# Side-chain replacements in a nanobody against very short patch repair endonuclease

The starting design is a 122-residue nanobody modelled against very short patch repair endonuclease from Eubacteriales. Its CDR3 loop lies along a target strand, while CDR1 and CDR2 rest mainly on nearby helices.

Target sequence: MRYRKNYKKLPGTPDIAITKYRIAIFCDSEFFHGYNWEIKKQKLGHNREYWIKKIERNMARDRENNFKLIAMDWIPMHFWGQEIQKHTGECVQAVEDLIFELQMSQFDVMISGTRDYIEDIKL

Starting nanobody: QVQLQESGGGLVQAGGSLRLSCAAAGRTSGIVGMGWFRQAPGKEREFVGTMLWIGSLTYYADSVKGRFIISRDNAKNTVYLQMNSLKPEDTAVYYCAAATSFSIGLSYADYWGQGTQVTVSS

Both chains are numbered sequentially, without an antibody numbering scheme. All structures and outcomes here are computed predictions, plausible but untested by experiment. Each variant is compared with the parent sequence, the best design up to that point.

## L to Y at position 57

In CDR2, binder L57 rests against target E101. What happens when tyrosine takes its place?

The modelled interface is about as good as before, and the parent sequence stays. Y57 lies against target A94 and D97, but binder Y59 loses its hydrogen bond to D97. These and more distant gains and losses may cancel.

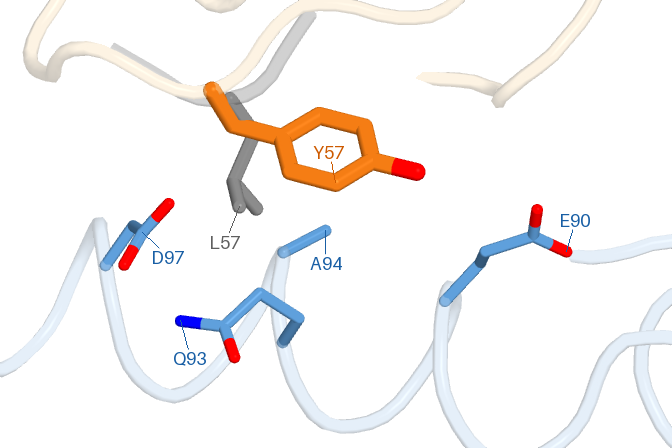
L to Y at position 57 near target A94 and D97, with the old binder laid onto the new pose (old side chain gray, new one orange, target residues blue). In every panel, a dashed line is a polar contact in that particular model; the text follows the consensus of the predictions, so the two can differ.

## S to Y at position 107

Binder S107, in CDR3, hydrogen-bonds to target E83 and has a backbone hydrogen bond with target W80. How does tyrosine fare here?

The modelled interface holds level, so serine stays. The W80 bond survives and the E83 bond goes, perhaps offset by binder L106 settling against E83.

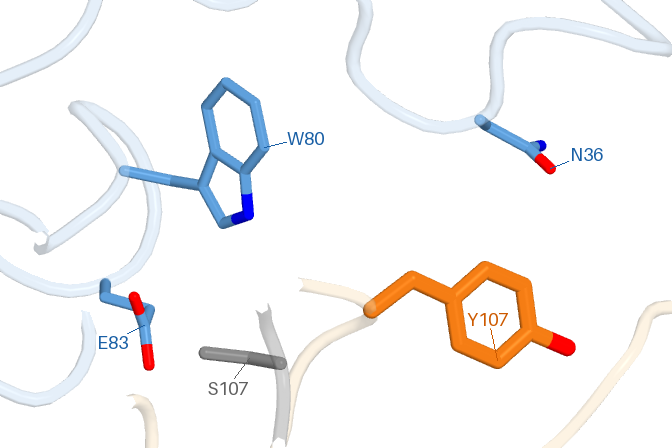
S to Y at position 107, with target N36, W80 and E83.

## G to I at position 55

Binder G55, in CDR2, only grazes target E101. What does an isoleucine side chain do?

It makes little difference to the modelled interface and is not kept. I55 meets target E101 and L102, while binder I54 loses target L98 and L102, suggesting that packing is merely redistributed.

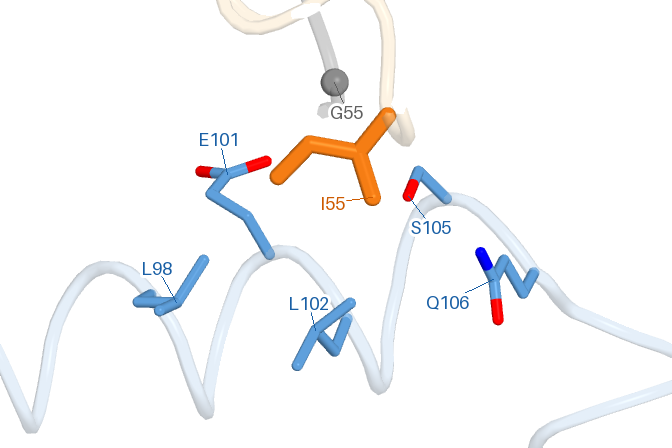
G to I at position 55, with target L98, E101 and L102.

## T to Q at position 100

Binder T100, in CDR3, hydrogen-bonds to target N66 and sits against both N66 and F67. What follows from a replacement with glutamine?

The modelled interface deteriorates, and threonine stays. The variant has no reliable pose from which to read contacts. A short, branched polar residue may fit here better than a long, flexible one.

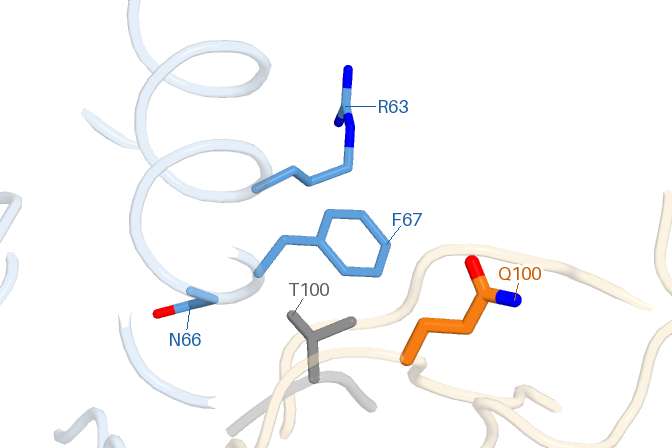
T to Q at position 100, with target R63, N66 and F67.

## R to L at position 27 and Y to E at position 108

Binder R27, in CDR1, forms a salt bridge with target E64 and touches F67. Binder Y108, in CDR3, hydrogen-bonds to target D28 and nestles against D28, H78 and W80. How do leucine and glutamate compare?

With this pair the modelled interface deteriorates, and both are dropped. The binder cannot be placed with confidence. Losing the salt bridge could matter, as could bringing a negative charge near target D28, but the effects cannot be separated.

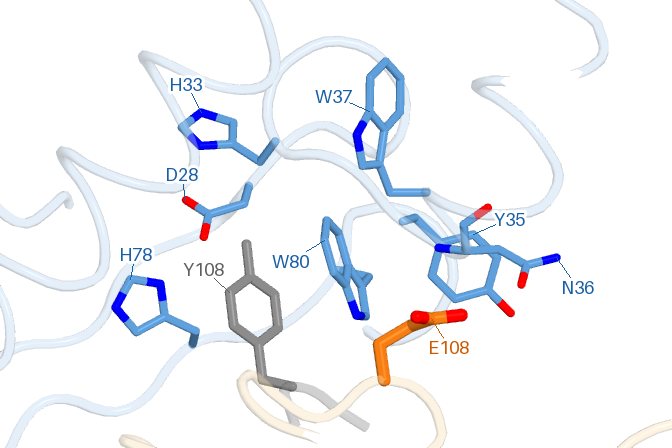
Y to E at position 108, with the variant laid onto the earlier pose near target D28, H78 and W80.

## S to N at position 101

Binder S101, in CDR3, touches P76 and H78 on the target strand. Does asparagine change anything?

The modelled interface is essentially unchanged, and so serine remains. N101 touches the same two residues, apparently filling the same role.

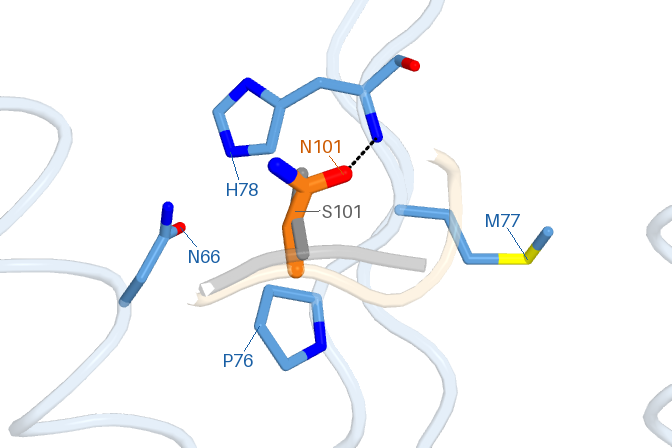
S to N at position 101, with target P76, M77 and H78.

## I to R at position 54

Binder I54, in CDR2, lies on the target's hydrophobic I75, L98 and L102. What is the effect of arginine?

The modelled interface improves, and this variant becomes the parent sequence. R54 makes no lasting contact with the target, but binder S56 gains a hydrogen bond to target E101. The loop may settle differently, though the contacts do not fully explain the gain.

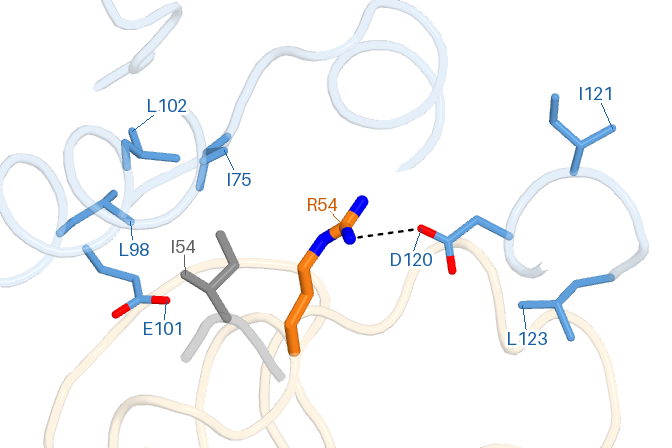
I to R at position 54, with target I75, L98, E101 and L102.

## G to T at position 30 and Y to E at position 108

Binder G30, in CDR1, brushes target F67 and I70. Binder Y108 now hydrogen-bonds to target D28 and D62, still resting on D28, H78 and W80. What comes of pairing threonine at 30 with glutamate at 108?

The modelled interface deteriorates, no dependable pose emerges, and neither replacement is kept. Both variants containing E108 fare poorly, which suggests that this acidic and aromatic site prefers tyrosine, although glutamate is not tested alone.

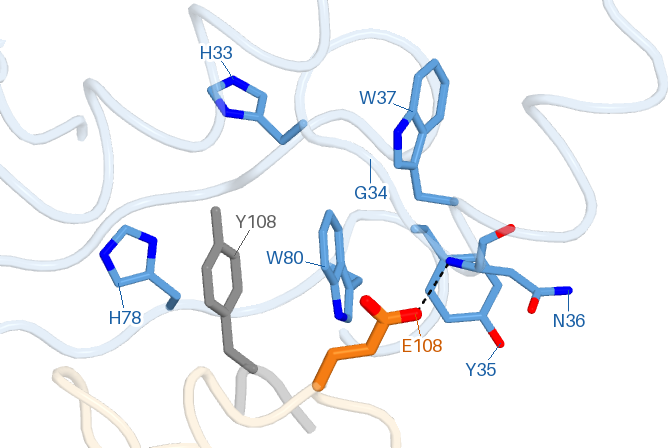
Y to E at position 108, with target H33, H78 and W80.

## S to H at position 107

Binder S107 still has its hydrogen bonds with target W80 and E83. How does histidine do in its place?

There is no appreciable change in the modelled interface, and serine stays. H107 trades both bonds for packing against W80. Together with the tyrosine result, this points to a tolerant position.

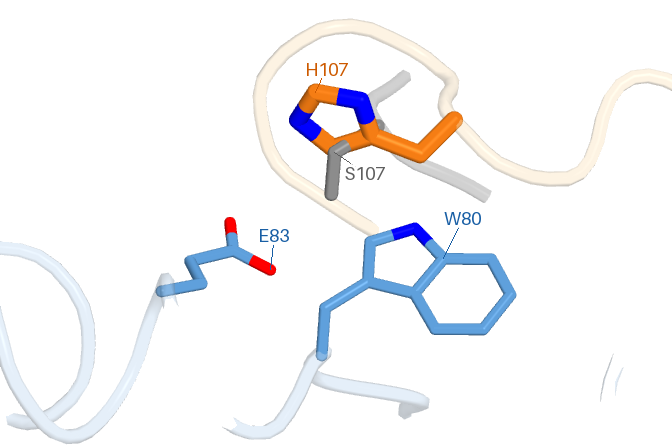
S to H at position 107, with target W80 and E83.

## G to I at position 30

Binder G30 scarcely reaches target F67 and I70. What happens with isoleucine there?

This replacement improves the modelled interface and joins R54 in the parent sequence. I30 lies against target F67, probably covering an aromatic surface that glycine cannot. Binder L57, Y59 and I104 gain contact with target L98, A94 and F79 respectively, while binder R27 loses both F67 and its salt bridge to target E64.

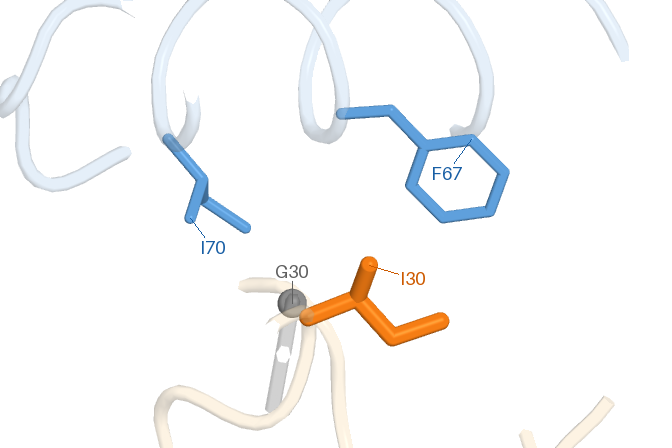
G to I at position 30, with target F67 and I70.

## Y to W at position 111

Binder Y111, in CDR3, now has only glancing contact with target F67. Does the larger tryptophan make a difference?

The modelled interface remains comparable, so the parent sequence stands. W111 does rest on F67, but that added contact seems to be worth little.

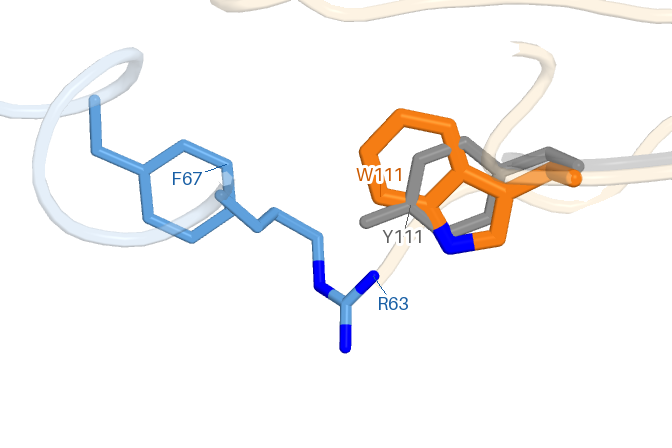
Y to W at position 111, with target R63 and F67.

## L to H at position 57 and I to H at position 104

Binder L57 touches target D97 and L98, while binder I104, in CDR3, sits among target F79, E90 and A94. What if both become histidine?

The modelled interface deteriorates sharply, and the pair is discarded. No trustworthy pose results. Polar rings may be poor substitutes for aliphatic side chains on these partly hydrophobic surfaces, but neither replacement can be blamed individually.

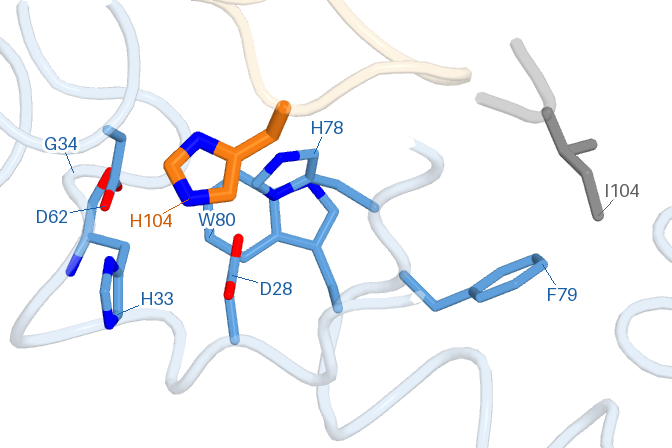
I to H at position 104, with the variant laid onto the earlier pose near target H78, F79 and W80.

## S to R at position 56 and Y to H at position 59

In CDR2, binder S56 has side-chain and backbone hydrogen bonds to target E101. Binder Y59 hydrogen-bonds to target D97 and touches A94. How do arginine and histidine fare together?

The modelled interface neither improves nor deteriorates noticeably, and the parent sequence is retained. R56 keeps just the backbone bond, and H59 hardly reaches D97. The two side-chain bonds may be dispensable, or arginine's charge may compensate near this acidic helix.

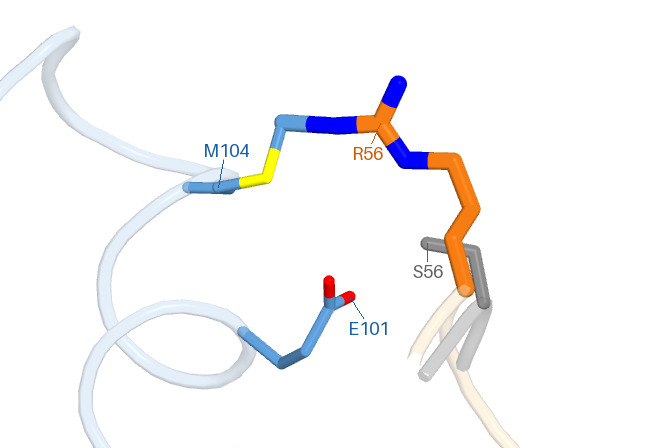
S to R at position 56, with target E101 and M104.

## I to E at position 30

Binder I30 leans on target F67. What does glutamate do in that spot?

It makes the modelled interface deteriorate, so isoleucine stays. E30 still touches F67, while binder L52 loses contact with target L98. A carboxylate is probably a poorer partner for the phenyl ring, since it is costly to shield from water.

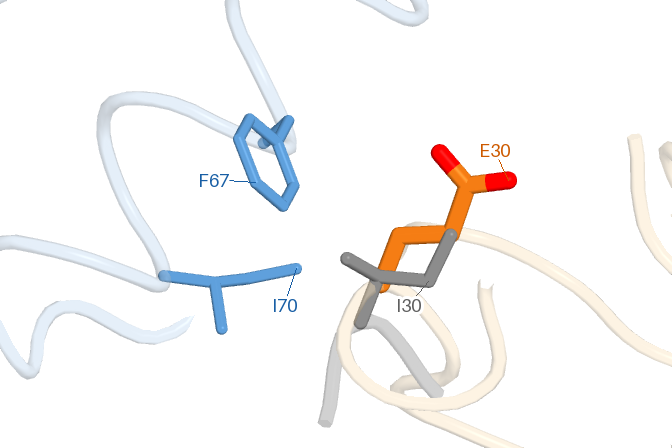
I to E at position 30, with target F67 and I70.

## S to T at position 101 and Y to L at position 111

Binder S101 contacts target P76 and H78, and binder Y111 skims target F67. What results from threonine at 101 with leucine at 111?

The modelled interface improves greatly, and both enter the parent sequence. T101 keeps serine's packing and adds hydrogen bonds to the target backbone at P76, M77 and H78, whereas L111 has no consistent target contact. Threonine's branch may orient its hydroxyl for bonds that neither serine nor asparagine makes. That is only an inference, because neither replacement is tested alone.

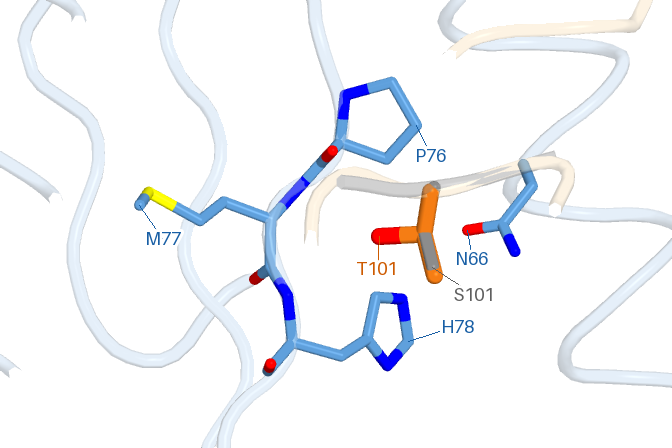
S to T at position 101, with target P76, M77 and H78.

## I to P at position 104

Binder I104 now fits against target F79, E90, C91 and A94. How does proline compare?

Proline causes the modelled interface to deteriorate and is not kept. P104 retains F79 and A94 but loses E90 and C91. Its compact ring probably fills the site less well and may constrain the loop.

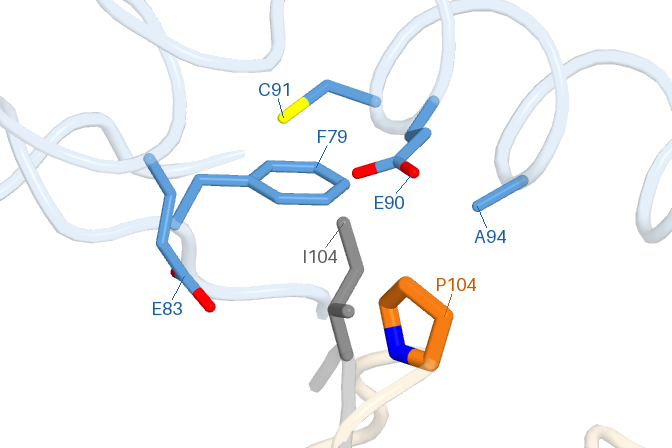
I to P at position 104, with target F79, E90, C91 and A94.

## The design and its target

The best design carries G to I at position 30, I to R at position 54, S to T at position 101 and Y to L at position 111. Its modelled interface improves greatly on the starting one and is predicted with confidence.

Its sequence: QVQLQESGGGLVQAGGSLRLSCAAAGRTSIIVGMGWFRQAPGKEREFVGTMLWRGSLTYYADSVKGRFIISRDNAKNTVYLQMNSLKPEDTAVYYCAAATTFSIGLSYADLWGQGTQVTVSS

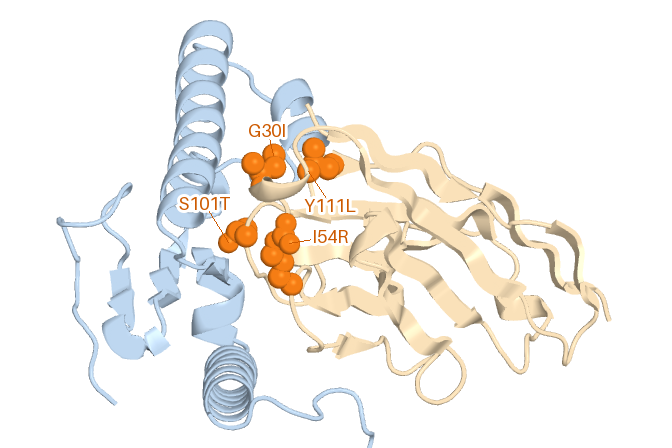
The whole complex, with the target pale blue, the binder pale orange and side chains that differ from the start as orange spheres.

The predictions favor a CDR3 that pairs with the target strand from P76 to H78, using the small hydroxyl-bearing T101 and the backbone of F102. Around it they favor a short polar residue at binder position 100 for target N66, a branched hydrophobe at 104 for target F79 and A94, and probably tyrosine at 108 for target D28, H78 and W80. Binder D110 adds a salt bridge to target R63.

In CDR1, they favor a hydrophobic residue at 30 against target F67. CDR2 meets target D97 and E101 through binder positions 56, 57 and 59, which accept some variation, and arginine is preferred to isoleucine at 54 despite lacking a stable contact. Extra bulk at binder positions 55, 107 and 111 brings no predicted benefit. The predictions argue against glutamate at 30, glutamine at 100, proline at 104, histidines at 57 and 104 together and, less certainly, glutamate at 108.